Q: This site mixes exposed hydrophobic side chains with acidic and basic ones, so a binder must cover greasy surface while accommodating the charges nearby. The target is a rhodanese domain-containing protein from Entamoeba: MDIEVDYINDEQLIQLMKDEKIKLQIFDVRSSDVGTCVIHGAINYRVTELMKKIPQILEKYHNYNYIVVHCMRSQQRGPKCARALKEAFITSKYFSTSNVSIVILAGGFSNFFNKHFQEEDLFDSIE

The starting nanobody, numbered sequentially along its chain, is: QVQLQESGGGLVQAGGSLRLSCTTSGRTDSIEAMSWFRQAPGEEREFVGAILWSSGYANYADSVKGRFTISRDNAKNTFYLQMNSLKTEDTAVYYCAAKVRLGGGGLPVSVIYWGQGTQVTVSS

Here is the predicted structure of the unmutated complex.
């Protein structure tokens, strides 16, 4: 009964991040495991925070092209939040005005970091 | 790739009921949600409600909650809008819409297909 949410890989995410014509928002739903950095431009909301923010996310990002959600490995927390966001978008008043694609980063932060840690412009520090 | 056709519109007295249908055809296996909108003369198109294809969860605009119900019949590729306790302010052209997930050949995208609309007129 779960709504299907598409995955994108690390190379596809980098394409989106570098395309100036694409409005993109990344949500990182890690909690205690967030460490010292996030992917550039990501907002870190733990699962419970993201769920509470869904109405504000709908209002702010309904005109975006992509919302990318991930956790450490994108196996549980990330997919749960992505499904909740997608369901909210497609059953809301933004049904007709929003073309936003809600997607999951395959392999999560772990895979992205392991492949791209040397590209410093792809990351933002958390102090 | 998805065609939508509304039917069931017409004239009804206030307090009455009417059932609209939206028949889907074409590549319907990628439909994620269906929605009803309405448009009165000189106004913008207004959200009425939507239903998730997978779970059947539905959400409605405040102005129609408790009076309108969206349902589906998977065997006939048909969605319905049951309208009860109709008011003159419900008079509008009603449109069905489908949000369709497109994959393959690149990054995922979602698109909207619209029906042509069906007139509902509620007389006092």
């Amino acid at each position: 009964m779960d709504i299907e949410v598409d995955y994108i890989n690390d190379e596809q995410l980098i394409q989106l991040m570098k395309d100036e014509k694409i409005k993109l928002q990344i949500f990182d739903v890690r909690s205690s495991d967030v460490g010292t950095c996030v992917i550039h431009g990501a907002i870190n909301y733990r699962v419970t925070e993201l769920m509470k923010k869904i109405p504000q996310i709908l209002e702010k990002y309904h005109n975006y092209n992509y919302i990318v959600v991930h956790c450490m490995r994108s196996q549980q927390r990330g997919p749960k939040c992505a499904r909740a966001l997608k369901e909210a978008f497609i059953t809301s008043k933004y049904f007709s005005t929003s073309n936003v694609s809600i997607v999951i980063l395959a392999g999560g932060f772990s895979n992205f970091f392991n492949k791209h840690f040397q590209e410093e412009d792809l990351f933002d520090s958390i102090e | 790739q998805v065609q939508l056709q509304e039917s069931g519109g017409g004239l009804v007295q206030a307090g009455g009921s009417l059932r609209l249908s939206c028949t889907t055809s074409g590549r319907t296996d990628s439909i994620e949600a269906m929605s009803w909108f309405r448009q009165a003369p000189g106004e913008e198109r207004e959200f009425v409600g939507a239903i998730l294809w997978s779970s059947g969860y539905a959400n409605y605009a405040d102005s129609v909650k408790g009076r309108f119900t969206i349902s589906r019949d998977n065997a006939k590729n048909t969605f319905y809008l049951q309208m009860n306790s109709l008011k003159t302010e419900d008079t509008a052209v009603y449109y069905c819409a489908a949000k369709v997930r497109l994959g393959g050949g690149g990054l995922p995208v979602s698109v909207i297909y619209w029906g042509q609309g069906t007139q509902v007129t509620v007389s006092s």

How do they meet?

A: The nanobody's loops and framework surround the target's I90, T91 and F95, while binder E32 and R101 form salt bridges. Every structure here is modeled, and every binding verdict is a prediction from it, not a measurement.

Q: Is binding gained or reduced with the binder edits L52->H and K99->H?

A: Reduced, by prediction. H52 trades leucine's contacts with target E87, I90 and T91 for I3. H99 still touches target F95, but loses I90 and lysine's hydrogen bonds to the F95 and S98 backbone. Either edit could be responsible. The start remains the current lead.

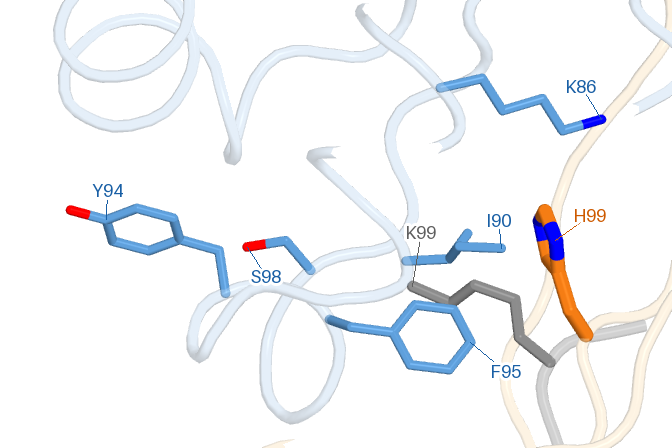
K99->H, with the old side chain gray, the new one orange, and target K86, I90, Y94, F95 and S98 blue. Each close-up shows one of several predicted models, with close polar atoms joined by dashes; the discussion ignores those that don't recur across predictions.

Q: Does the E32->Y candidate outperform the current lead?

A: No, it is predicted to underperform badly. Neutral tyrosine cannot replace this CDR1 glutamate's salt bridge to target K86. That is a plausible cause, but the candidate's placement is too uncertain to interpret.

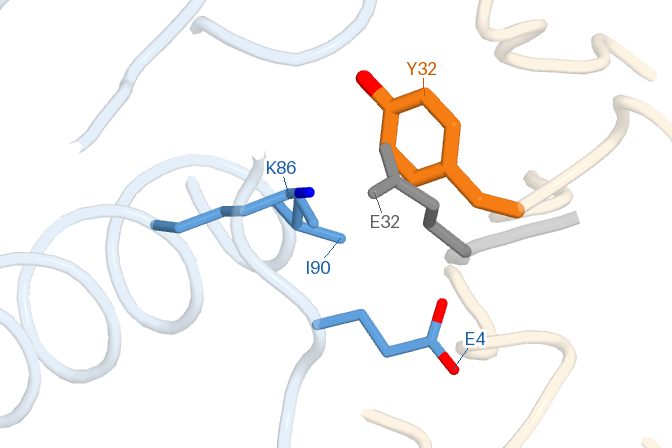
E32->Y with target E4, K86 and I90.

Q: Would S110->Y count as affinity-maturing?

A: Yes, predicted affinity improves. In CDR3, serine only grazes target N99 and S101, whereas tyrosine hydrogen-bonds to K86. Its longer reach seems to outweigh binder P108's lost contacts with target I8 and Y66. This becomes the current lead.

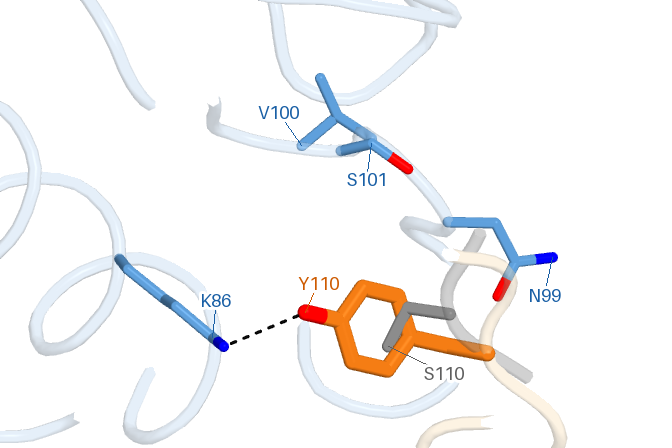
S110->Y with target K86, N99, V100 and S101.

Q: Suppose I say N59->Y with L107->I impairs recognition. True?

A: True, and severely, in the model. In CDR2, Y59 touches target I90 and T91 but loses asparagine's hydrogen bond to the T91 backbone. In CDR3, I107 keeps target Y66 and exchanges I8 for Q12, Q15 and L16. The nanobody also shifts, and this pair alone cannot apportion the blame.

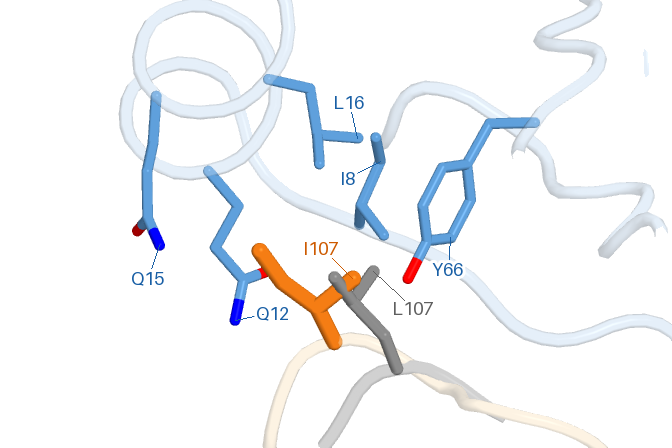
L107->I with target I8, Q12, Q15, L16 and Y66.

Q: Does G103->L raise or lower binding?

A: Neither; predicted binding is about unchanged. This CDR3 glycine has no stable target contact, and leucine merely brushes D6, probably burying too little surface to matter. The current lead keeps glycine.

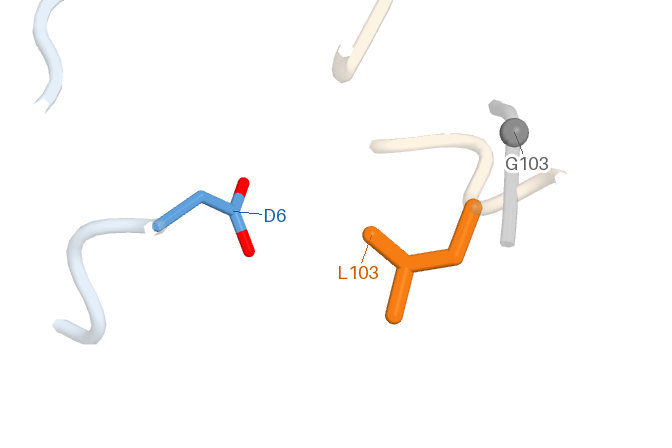
G103->L with target D6.

Q: With Y110 in place, does E32->Y beat the current lead?

A: No, it is expected to bind less well. The salt bridge to target K86 disappears, and tyrosine lies against F95 in a shifted complex. An aromatic contact apparently cannot substitute for the charge pair.

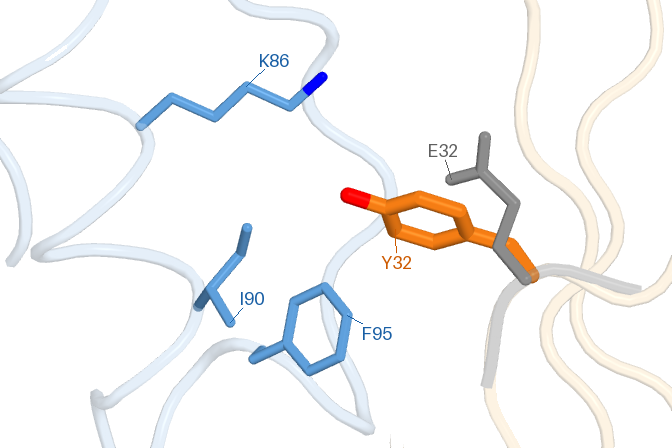
E32->Y with target K86, I90 and F95, the old binder overlaid on the new pose.

Q: Would N59->P mature affinity?

A: No, it erodes predicted affinity. Proline still touches target T91 but has no hydrogen-bonding side chain for its backbone. The nanobody shifts and loses contacts at target I90, S92 and F95, suggesting that asparagine helps position it.

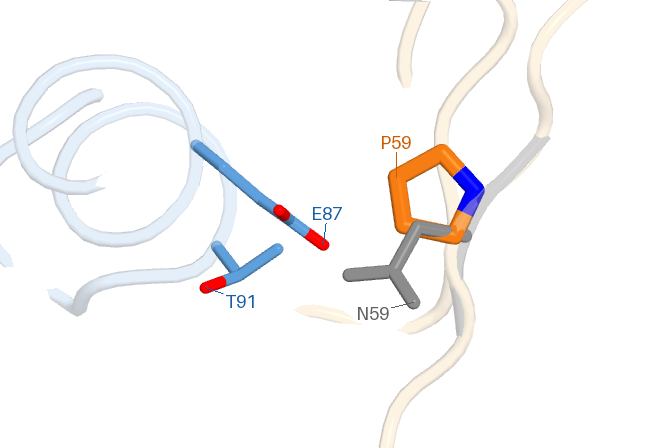
N59->P with target E87 and T91, the old binder overlaid on the new pose.

Q: True or false: R101->Q with I112->L impairs recognition?

A: False; modeled recognition holds roughly steady. Q101 replaces a salt bridge to target D6 with hydrogen bonds to D6 and K86. L112 keeps isoleucine's contact with target F95 and adds S96. Both look like fair exchanges, though their effects could cancel. Neither is carried forward.

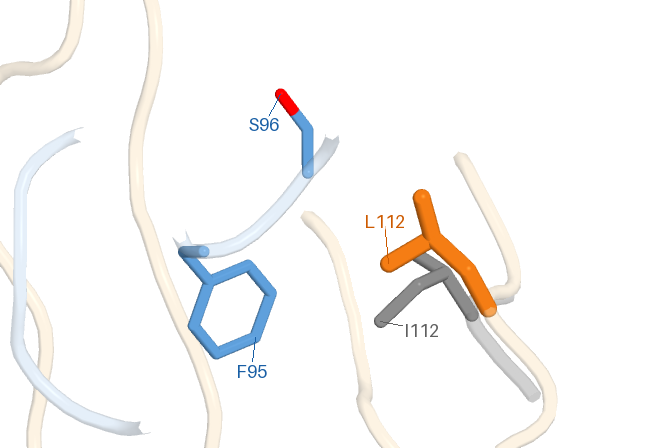
I112->L with target F95 and S96.

Q: Is binding gained or reduced with N59->Y alone?

A: Reduced, the prediction says. Tyrosine spreads over target I3, E87 and T91 but, like proline, forfeits the backbone hydrogen bond, which seems worth more than added surface. The larger drop with L107->I suggests that edit adds a cost in the pair.

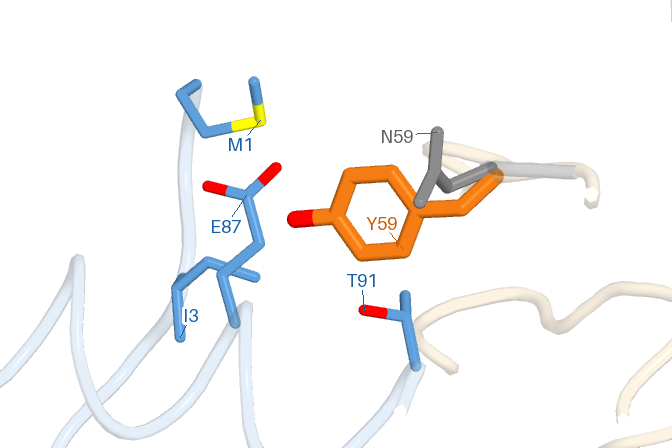
N59->Y with target M1, I3, E87 and T91, the old binder overlaid on the new pose.

Q: Does the L52->R candidate outperform the current lead?

A: No, its computed binding is weaker. Arginine loses leucine's contact with target T91, yet adds a salt bridge to E87 and a hydrogen bond to the M1 backbone. Binder K99 also leaves target I90. The contacts do not clearly explain the drop; crowding or the cost of burying charge might.

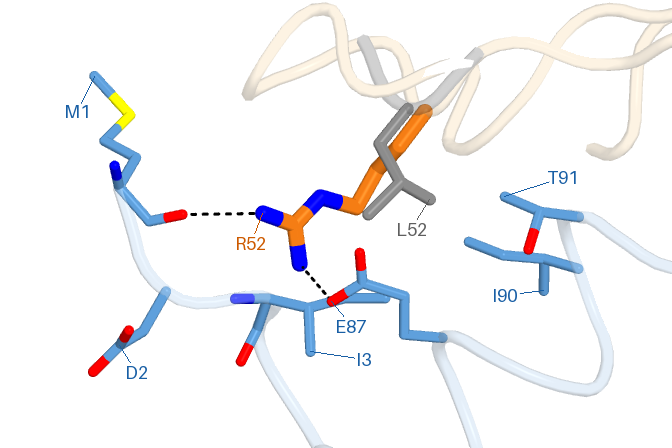
L52->R with target M1, I3, E87, I90 and T91.

Q: Is I112->M an affinity-maturing edit?

A: No, expected affinity falls. Isoleucine rests against target F95, while flexible methionine only skims S96 and N99. Binder S35 and F37 lose F95 too, so a branched side chain may help hold the cluster around that ring together.

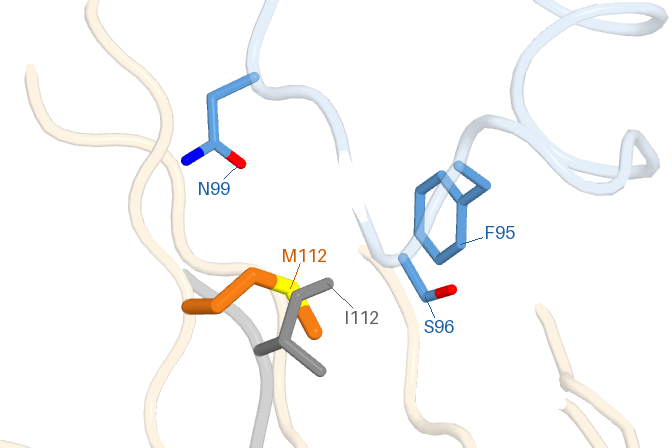
I112->M with target F95, S96 and N99.

Q: Is it true that A97->V impairs recognition?

A: No, predicted recognition stays about level. Valine meets target F95 more fully than alanine does, but binder I112 loses that ring, and binder A33 and K99 lose target I90. Contact seems merely redistributed, and alanine stays.

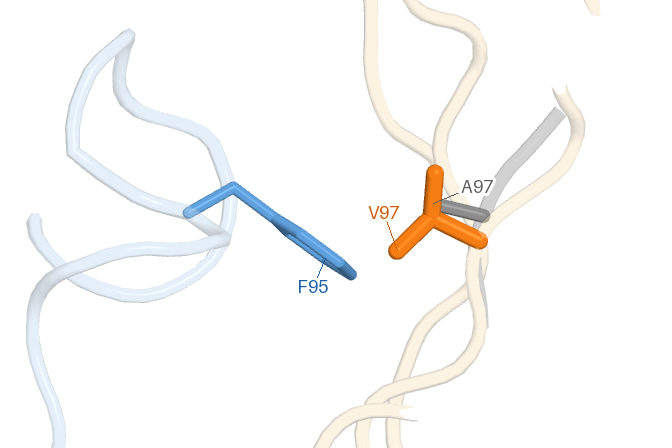
A97->V with target F95.

Q: Does binding rise or fall with S35->T?

A: It falls sharply in the prediction. This CDR1 serine sits against target F95, whereas threonine makes no lasting target contact, and binder F37 loses F95 as well. There may be no room for the extra methyl group.

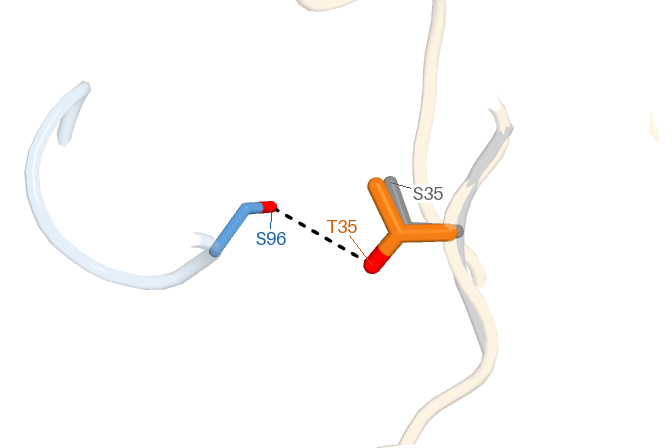
S35->T with target S96, the old binder overlaid on the new pose.

Q: Does A33->L outdo the current lead?

A: No, it is predicted to bind far more weakly. Leucine keeps alanine's contact with target I90 and adds F95, but the nanobody moves, separating binder S35 from target F95 and binder F47 from target S92 and K93. The bulk probably disrupts a close fit.

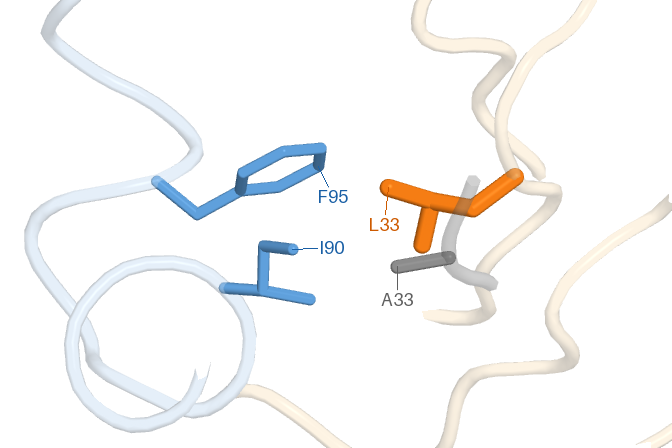
A33->L with target I90 and F95.

Q: Would L52->A be considered affinity-maturing?

A: Yes, predicted affinity rises greatly. Alanine keeps target I90 and gives up E87 and T91, while binder S55 now hydrogen-bonds to E87 and binder Y57 settles against it. A small residue may make room for its neighbors, which fits the results with bulkier arginine and histidine. This becomes the current lead, retaining Y110.

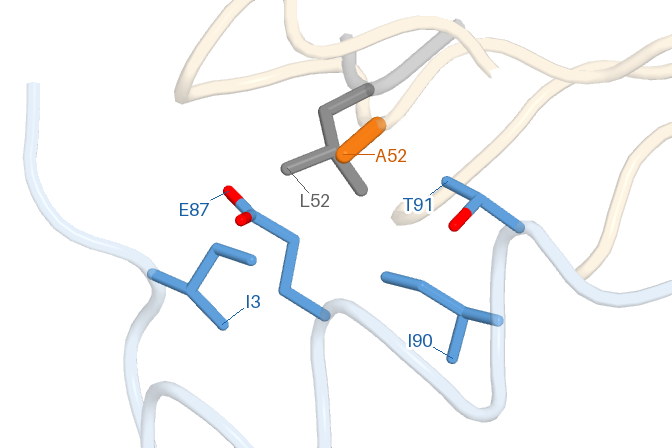
L52->A with target I3, E87, I90 and T91.

Q: Suppose I say E32->D with G103->L impairs recognition. True?

A: Not true; modeled recognition improves. The shorter aspartate keeps the salt bridge and also nestles against target K86, while L103 brushes D6 where glycine has no steady partner. Binder G106 gains a backbone hydrogen bond to target Q12. G103->L alone is neutral on an earlier lead, which hints at D32, but nothing isolates it. Both edits are kept.

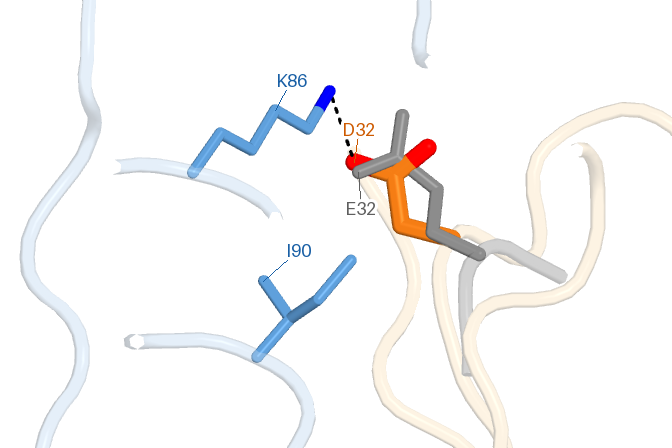
E32->D with target K86 and I90.

Q: Which candidate ranks highest overall?

A: The one carrying E32->D, L52->A, G103->L and S110->Y, with a confidently modeled interface and far better predicted binding than the start: QVQLQESGGGLVQAGGSLRLSCTTSGRTDSIDAMSWFRQAPGEEREFVGAIAWSSGYANYADSVKGRFTISRDNAKNTFYLQMNSLKTEDTAVYYCAAKVRLLGGGLPVYVIYWGQGTQVTVSS

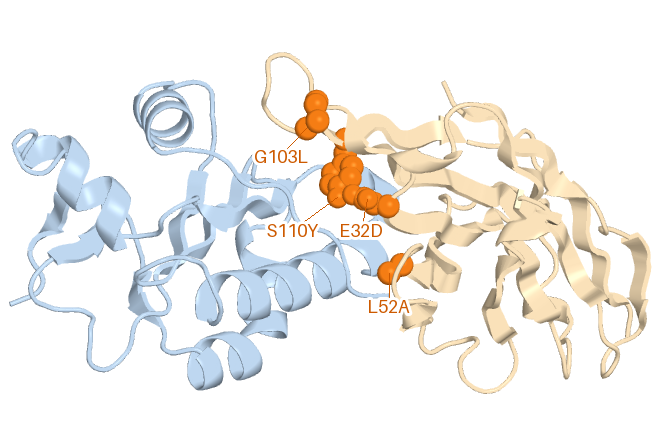
The final complex, with the target pale blue, the binder pale orange and side chains that differ from the start as orange spheres.

Q: What does this target want from a binder?

A: The predictions favor a close fit around target I90, T91 and F95: small binder residues at 33, 35 and 52, a branched hydrophobic one at 112, and the framework's F37 and F47 alongside. They favor an acid at 32 for target K86 and asparagine at 59 for the T91 backbone, with binder K99 and P108 supplying further hydrogen bonds. Tyrosine is preferred to serine at 110, though its partners vary: in the final model it lies against target I90, N99 and V100.

They disfavor added bulk at 33, 35 or 52, methionine at 112, and giving up the charge pair at 32 or the hydrogen bond at 59 for a larger surface.